# Tuning a helical minibinder against a Vibrio GatB/YqeY protein

Target, a GatB/YqeY domain-containing protein from Vibrio (possibly a single domain of it): MNMYQRLRNEKVRALKEKDSVAKRLIPYVLSMANTKDGLVGGSAGAEPSDAAIFDSINKTISANKDLLENKECANLRAEIAFLETLLPDVMGEDELRKVMSELQFETIGDAMKQLSQQYPGKFEKPMASKIAREML

Starting minibinder: SEEKLEALRKIVRELMPIIEAGEKTFKELFNITKEKIREYGFDPNDPEVIKELMKLVVDEENEEASTLLRPVLIAVLDEAEIAKALAEQ

Co-folded model of the target and the binder:
């Protein structure tokens, strides 16, 4: 099931459960993804790519996190929480720092090998590389 | 500067009624937003301008309109960051 279909299923769930955050965000994620893919409303059921959908989700999370550094806002946190449920099960920076603090490594390459063995597909490589550099 | 900040506030305040009217598609709002930024002499491809606009939108008292405008600004910011990255190659 691609991300477009998953979001349509999530819209149904959000209506049933009265999840106002998901109900509001799903149309915006799709609109941003359509804009990024250059899709126009001329085709019925225009379907943005999985890449455009994930990019739109990640861009929204990043923007909300930057805004939260300036001002606390419960709505922005609720948006992040919902959007993160749509991403692959990947460790965030805090969790990744925690698991990496329990590893013993002398090089970035050694850290990446251990992470790939213990947490395959569960971490972002640029983030892990950054954290490994900070711990050495 | 105070003059720059006041101009950015005017951009947000002028976009709010357009958003509230609910008559524009997301793509139209995306383009209208970029045109409004240019109208006040700013570069819509400058990510720092867009980031400042987003901060002002979060501070707006009209929570409904600001919630609708923020996703449009996120899309504009994304385009601006791509443009900046390409210019640095």
């Amino acid at each position: 099931m691609n991300m477009y279909q998953r979001l349509r299923n999530e819209k149904v769930r959000a209506l049933k459960e009265k999840d106002s955050v998901a109900k509001r965000l799903i149309p915006y994620v799709l609109s941003m993804a359509n804009t990024k893919d250059g899709l126009v409303g001329g085709s019925a059921g225009a379907e943005p790519s999985d890449a455009a959908i994930f990019d739109s989700i990640n861009k929204t999370i990043s923007a909300n996190k930057d805004l939260l550094e300036n001002k606390e806002c419960a709505n922005l946190r609720a948006e992040i929480a919902f959007l993160e449920t749509l991403l692959p099960d990947v460790m965030g920076e805090d969790e990744l720092r925690k698991v990496m603090s329990e590893l013993q490594f002398e090089t970035i390459g050694d850290a990446m090998k251990q992470l790939s063995q213990q947490y395959p597909g569960k971490f972002e490589k640029p983030m892990a590389s950054k954290i490994a550099r900070e711990m050495l | 500067s105070e003059e720059k900040l006041e101009a950015l506030r005017k951009i947000v305040r002028e976009l709010m009624p357009i958003i509230e009217a609910g008559e524009k598609t997301f793509k139209e709002l995306f383009n209208i937003t970029k045109e409004k930024i240019r109208e006040y002499g700013f570069d819509p491809n400058d990510p720092e301008v867009i980031k400042e606009l987003m901060k002002l939108v979060v501070d707006e008292e009209n929570e409904e309109a600001s919630t609708l405008l923020r996703p449009v600004l996120i899309a504009v910011l994304d385009e601006a960051e791509i443009a900046k990255a390409l210019a640095e190659q």

The site was mostly helical. On the target, Tyr28 and Met32 offered nonpolar surface, with Leu67 and Leu76 nearby and charged residues such as Arg24, Lys36, Lys59, Lys71 and Glu79 around them. The binder met this surface with its second, third and fourth helices.

All structures and effects described here came from computational prediction, not from measurement. Each design was built from and compared with the current lead, initially the starting sequence, and every substitution was in the binder.

## 1. Positions 55 and 68

Alanine in place of Lys55, with glutamine in place of Leu68, seemed unfavorable to predicted binding. Lys55 had rested against target Asn70, and Leu68 against target Tyr28. Alanine only grazed target Leu67 and glutamine hardly reached Tyr28, so lost packing at either position could explain the decline.

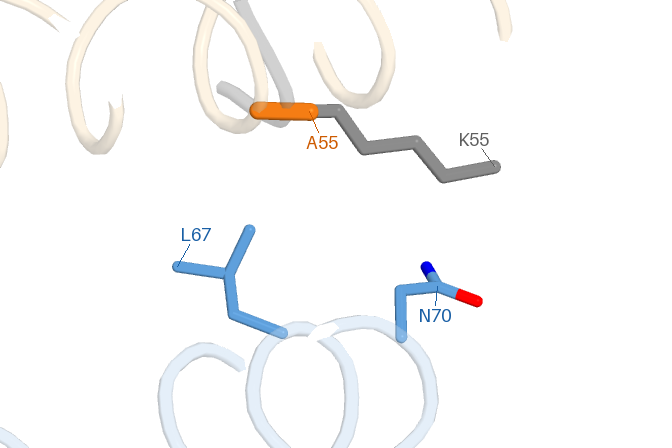
Alanine in place of Lys55 near target Leu67 and Asn70, with the old side chain gray, the new one orange and target residues blue. Here and below, any dashes link polar atoms that lie close in one sampled model; only those that persist from model to model count as bonds in the text.

## 2. Positions 58 and 78

Arginine in place of Val58 and tyrosine in place of Asp78 were expected to weaken binding greatly. No reliable complex emerged. Val58 had supplied a small nonpolar contact with target Leu67, while Asp78 had formed salt bridges with target Lys36 and Lys59, which neutral tyrosine could not reproduce.

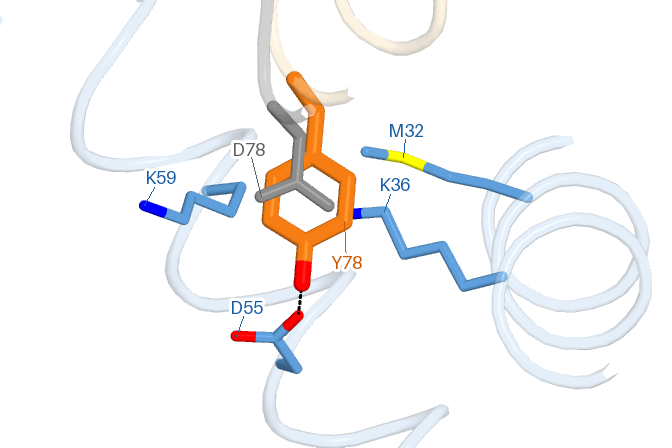
Tyrosine in place of Asp78, with target Met32, Lys36, Asp55 and Lys59.

## 3. Positions 27 and 55

In the computational screen, tyrosine in place of Lys27 with asparagine in place of Lys55 was predicted to weaken binding sharply. Lys27 had no consistent partner, and Lys55 had leaned on target Asn70. Those modest contacts did not explain why the binding pose became uncertain.

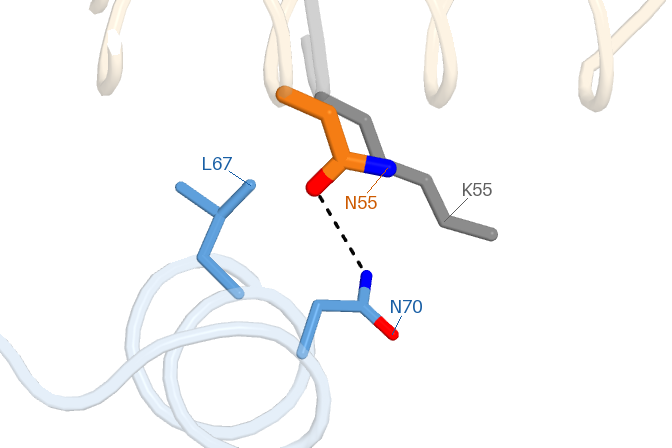
Asparagine in place of Lys55, with target Leu67 and Asn70.

## 4. Positions 27 and 71

Swapped into the current lead, methionine in place of Lys27 and aspartate in place of Pro71 severely impaired modelled binding. The binder could not be placed reliably. Pro71 had sat against the ring of target Tyr28, where a carboxylate would probably shed water at a cost, though the methionine may also have contributed.

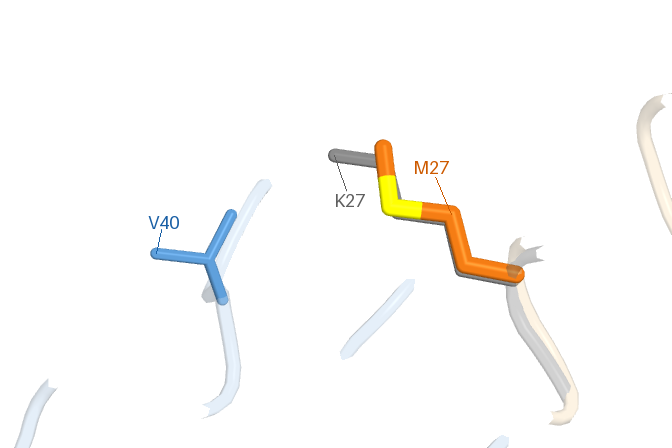
Methionine in place of Lys27, overlaid on the earlier pose, with target Val40.

## 5. Positions 26 and 67

Aspartate in place of Phe26, with histidine in place of Thr67, appeared highly unfavorable to computed binding. The pose was undetermined. Phe26 had covered target Tyr28, Ser31 and Met32, a largely nonpolar patch poorly suited to a short acid. Histidine also added bulk where Thr67 had met target Arg24.

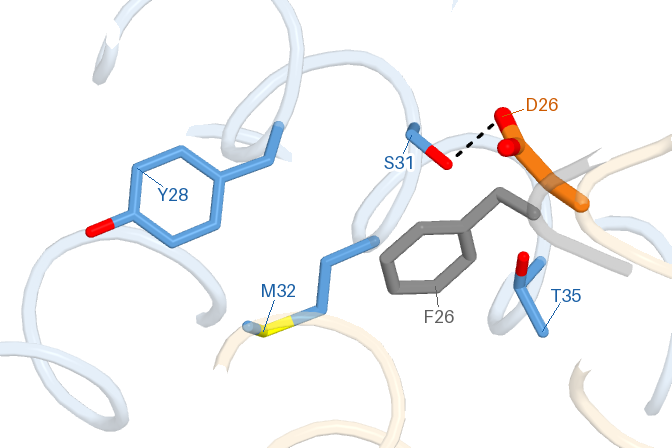
Aspartate in place of Phe26, with target Tyr28, Ser31, Met32 and Thr35.

## 6. Positions 27 and 70

Arginine in place of Lys27 and glutamate in place of Arg70 were expected to weaken binding drastically. No dependable pose was found. Despite lying near the target's like-charged Arg24, Arg70 had hydrogen-bonded to its Asn64, lain against its Leu76 and paired with its Glu79. Reversing the charge probably turned that last attraction into repulsion.

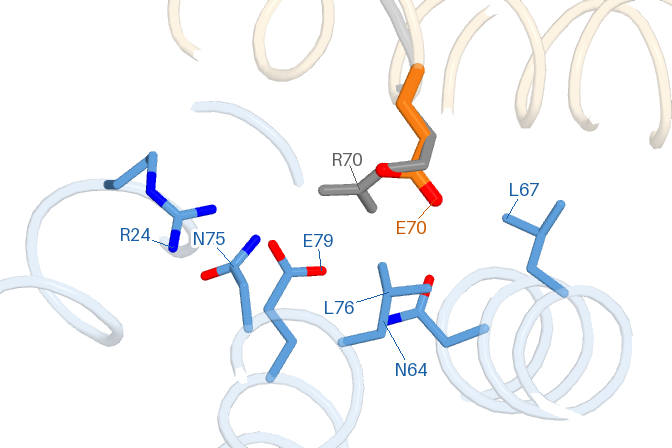
Glutamate in place of Arg70, overlaid on the earlier pose, with target Arg24, Asn64, Leu67, Asn75, Leu76 and Glu79.

## 7. Positions 26 and 74

The screen predicted much weaker binding for leucine in place of Phe26 with tyrosine in place of Ile74. The complex lost its defined arrangement. Ile74 had nestled among target Met32, Lys59, Thr60 and Ala63, where tyrosine may have been too large, while leucine offered less surface than the Phe26 ring.

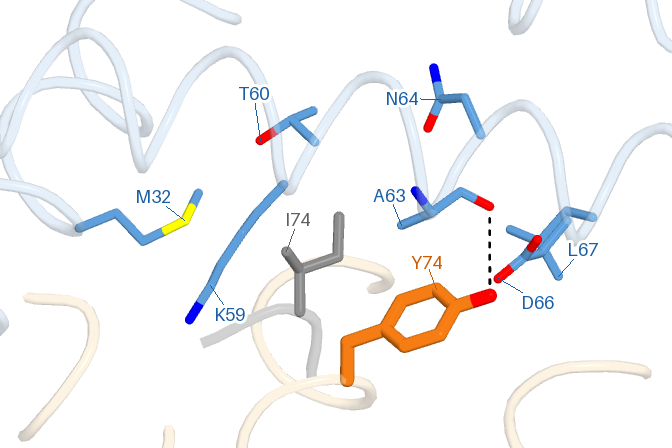
Tyrosine in place of Ile74, with target Met32, Lys59, Thr60, Ala63, Asn64, Asp66 and Leu67.

## 8. Positions 74 and 78

Introduced into the current lead, leucine in place of Ile74 and glutamate in place of Asp78 badly impaired predicted binding. Both preserved their chemical class, yet no convincing pose remained. Shape may have mattered: leucine branches differently from isoleucine, and glutamate's extra carbon could have misaligned the salt bridges to target Lys36 and Lys59.

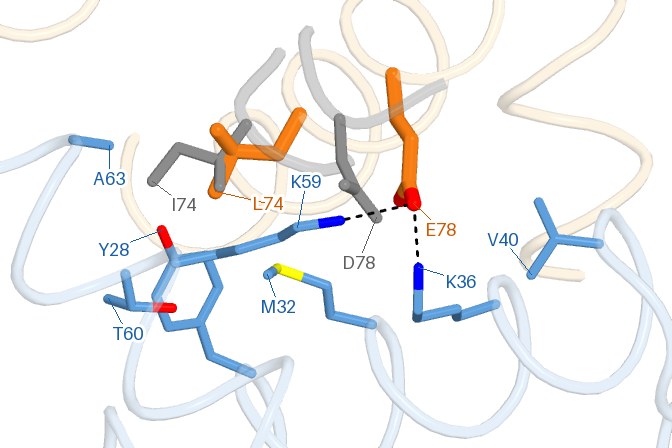
Leucine in place of Ile74 and glutamate in place of Asp78, with target Tyr28, Met32, Lys36, Val40, Lys59, Thr60 and Ala63.

## 9. Positions 30 and 55

Tyrosine in place of Phe30, with threonine in place of Lys55, seemed unfavorable to modelled binding. Phe30 had only brushed target Thr35, whereas tyrosine settled against it and target Leu39. Threonine, however, scarcely reached target Leu67 and Asn70, so the loss of lysine's contact may have outweighed that added packing.

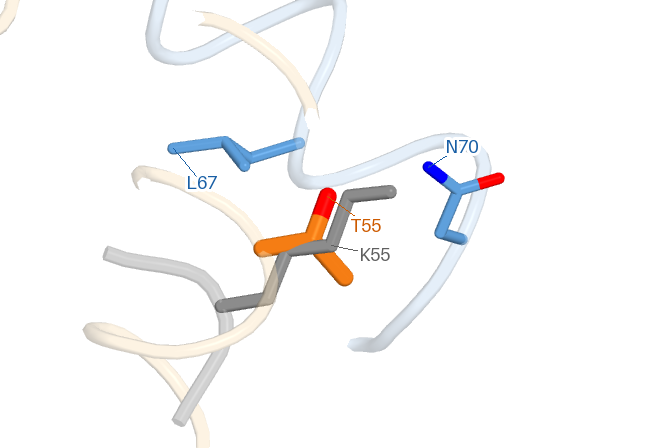
Threonine in place of Lys55, with target Leu67 and Asn70.

## 10. Positions 71 and 75

Tyrosine in place of Pro71 and methionine in place of Ala75 were expected to improve binding greatly. Proline had contacted only target Tyr28. Tyrosine also reached the target's Leu25, Met32 and Thr60 and hydrogen-bonded to its Glu79. Alanine had skimmed target Met32, whereas methionine lay along Met32, Thr35 and Lys36. Binder Thr67 also gained contact with target Tyr28.

The pair plausibly filled unused space, and removing proline may have steadied the helix, but the separate contributions were unresolved. This design became the current lead.

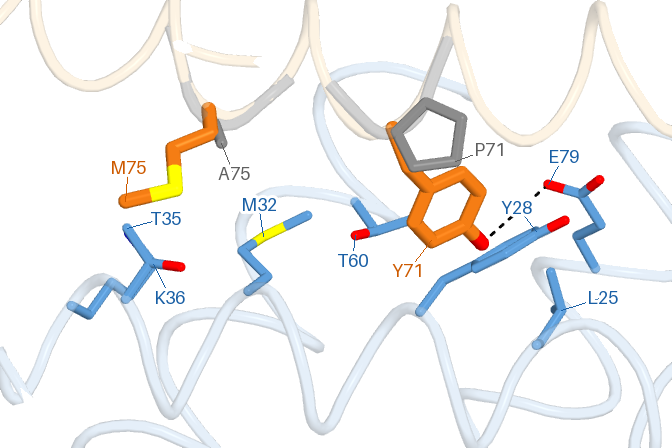
Tyrosine in place of Pro71 and methionine in place of Ala75, with target Leu25, Tyr28, Met32, Thr35, Lys36, Thr60 and Glu79.

## 11. Positions 63 and 74

In the screen, tyrosine in place of Glu63 with glutamate in place of Ile74 was predicted to weaken binding substantially. Tyr63 traded a salt bridge with target Arg24 for hydrogen bonds to Arg24 and target Asn75. Glu74 hydrogen-bonded to the target's Tyr28 and Thr60 backbone but left its Met32 and Lys59. The new bonds probably could not repay the lost salt bridge and the burial of a charge.

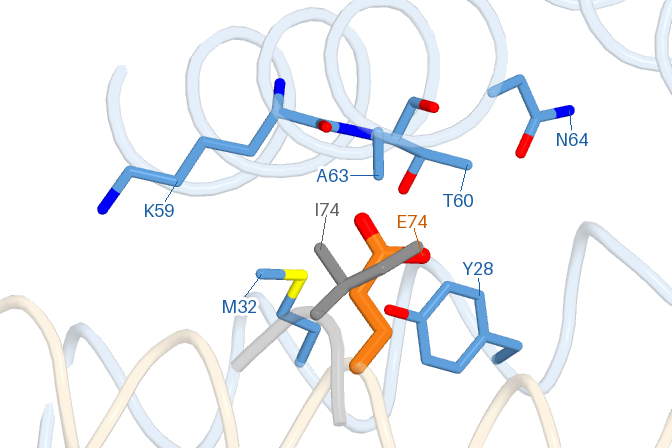
Glutamate in place of Ile74, with target Tyr28, Met32, Lys59, Thr60, Ala63 and Asn64.

## 12. Positions 68 and 71

Swapped into the current lead, valine in place of both Leu68 and Tyr71 left predicted binding about the same. Val68 still touched target Tyr28. Val71 kept target Tyr28 and Met32 but gave up Leu25, Thr60 and the Glu79 hydrogen bond, while binder Thr67 gained a hydrogen bond to target Arg24. Tyrosine's full reach therefore seemed dispensable in this combination, though neither valine was carried forward.

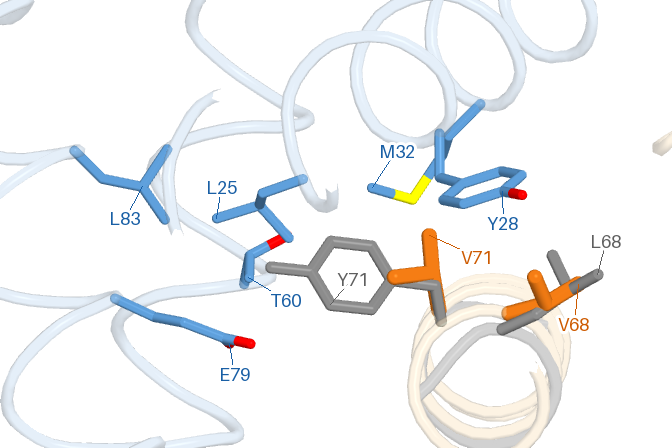
Valine in place of Tyr71 and Leu68, with target Leu25, Tyr28, Met32, Thr60, Glu79 and Leu83.

## 13. Positions 52 and 67

Glutamine in place of Glu52, with serine in place of Thr67, appeared favorable to computed binding. Neither residue at 52 engaged the target consistently. Serine kept threonine's contact with target Arg24, released target Tyr28 and hydrogen-bonded to target Asn75. Binder Phe26 shifted from target Met32 toward Pro27 and Tyr28, and binder Leu68 left Tyr28.

The new hydrogen bond may have helped, as may the removal of a negative charge at 52. Both substitutions entered the current lead.

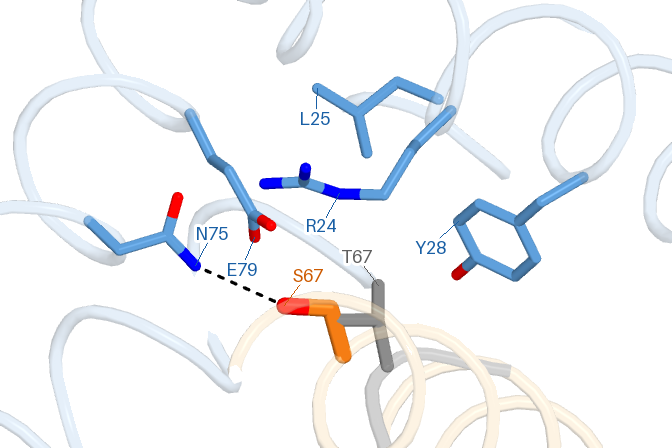
Serine in place of Thr67, with target Arg24, Leu25, Tyr28, Asn75 and Glu79.

## 14. Positions 59 and 70

Glutamine in place of Asp59 and aspartate in place of Arg70 were expected to weaken binding severely. No trustworthy pose resulted. The substitutions removed the charges that had paired with target Lys71 and Glu79, respectively. As in design 6, an acid at 70 would probably have repelled Glu79.

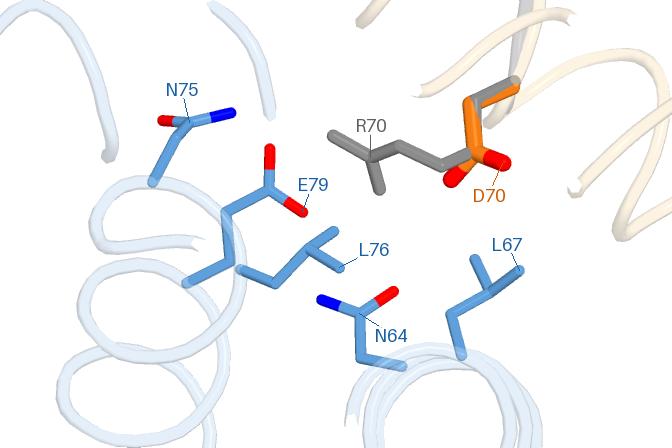
Aspartate in place of Arg70, overlaid on the earlier pose, with target Asn64, Leu67, Asn75, Leu76 and Glu79.

## 15. Positions 64 and 74

The screen predicted weaker binding for aspartate in place of Glu64 with lysine in place of Ile74. Asp64 added a salt bridge to glutamate's existing contact with target Arg24. Lys74 kept target Ala63 but exchanged Met32 and Thr60 for Tyr28, and binder Met75 and Asp78 also lost target Met32. Poorer coverage of that methionine was a plausible cause.

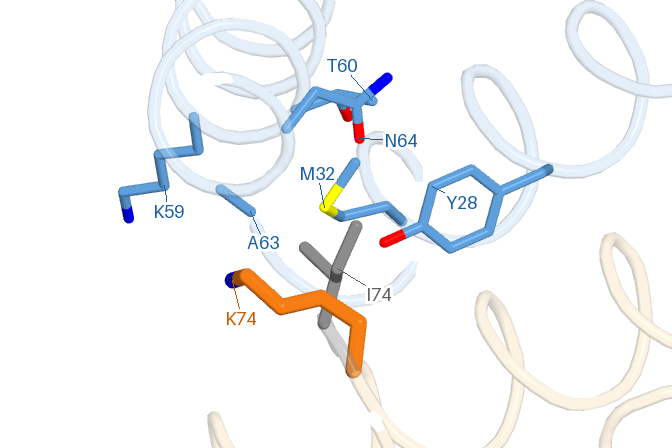
Lysine in place of Ile74, with target Tyr28, Met32, Lys59, Thr60, Ala63 and Asn64.

## 16. Positions 55 and 74

Placed in the current lead, glutamate in place of Lys55 and valine in place of Ile74 impaired modelled binding. Glu55 replaced lysine's packing against target Asn70 with a hydrogen bond. Val74 retained target Met32 and Thr60 and touched Lys59, but lost Ala63. Being a carbon shorter than isoleucine, it may have underfilled the space, although the charge reversal at 55 could also have been responsible.

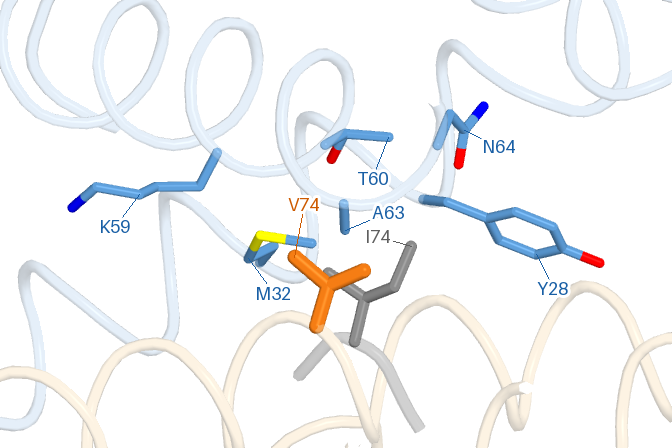
Valine in place of Ile74, with target Tyr28, Met32, Lys59, Thr60, Ala63 and Asn64.

## 17. Positions 58 and 59

Isoleucine in place of Val58, with threonine in place of Asp59, seemed inconsequential for predicted binding. Threonine gave up the salt bridge to target Lys71, while isoleucine kept target Leu67 and extended to Lys71. Either the extra packing compensated or the salt bridge had contributed little. The current lead was retained.

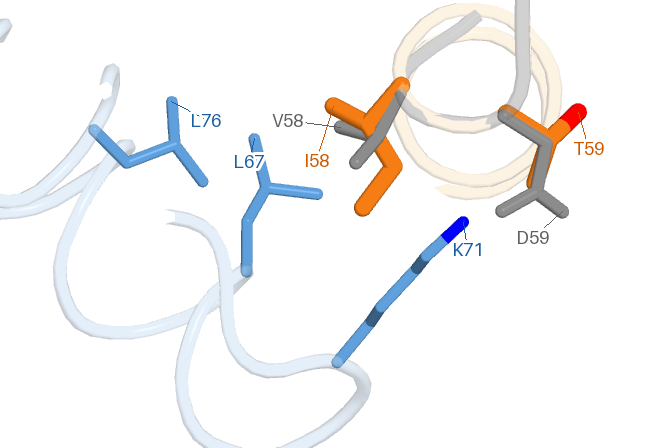
Isoleucine in place of Val58 and threonine in place of Asp59, with target Leu67, Lys71 and Leu76.

## 18. Positions 58 and 71

Leucine in place of Val58 and serine in place of Tyr71 were expected to weaken binding. Leucine reached target Leu76 as well as Leu67. Serine kept only target Tyr28, losing Arg24, Leu25 and Glu79. Since valine had been tolerated at 71 in design 12, serine may have offered too little nonpolar surface, though leucine could have shared the blame.

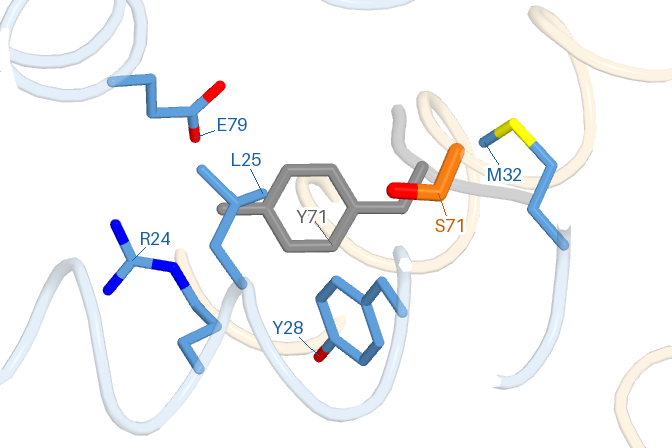
Serine in place of Tyr71, with target Arg24, Leu25, Tyr28, Met32 and Glu79.

## What the target favored

Design 13 was the best overall, carrying Gln52, Ser67, Tyr71 and Met75. Its interface was confidently modelled, and its predicted binding was far better than that of the starting minibinder.

Final sequence: SEEKLEALRKIVRELMPIIEAGEKTFKELFNITKEKIREYGFDPNDPEVIKQLMKLVVDEENEEASSLLRYVLIMVLDEAEIAKALAEQ

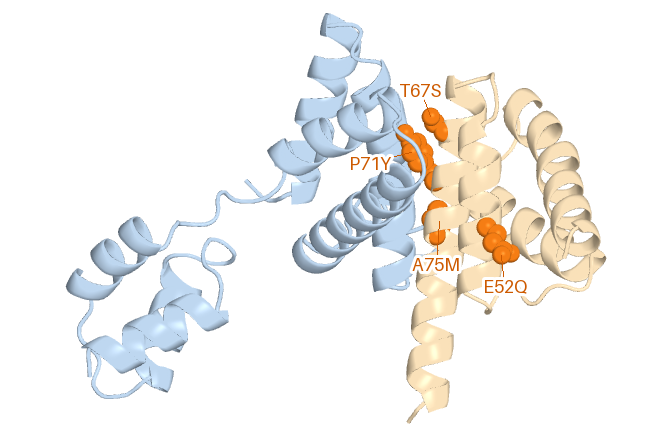
The whole final complex, with the target pale blue, the binder pale orange and side chains that differ from the start as orange spheres.

Because substitutions came in pairs, preferences at single positions remained inferences. The predictions favored nonpolar coverage of target Tyr28 and Met32, supplied by the binder's Phe26, Ile74, Met75 and a tyrosine at 71, where valine was also tolerated alongside Val68. Every design that replaced Ile74 fared worse, even with leucine or valine.

Around that core, they favored binder Arg70 facing target Glu79, Asn64 and Leu76, and binder Asp78 facing target Lys36 and Lys59. Serine at 67, accompanied by Gln52, suited target Asn75. At the edge, they favored keeping binder Lys55 against target Asn70 and a valine or isoleucine at 58 against target Leu67, while Asp59 seemed replaceable alongside Ile58.

The predictions argued against acids at binder positions 26, 70 and 71, either charge or an aromatic ring at 74, and new polar contacts gained at the expense of the nonpolar core.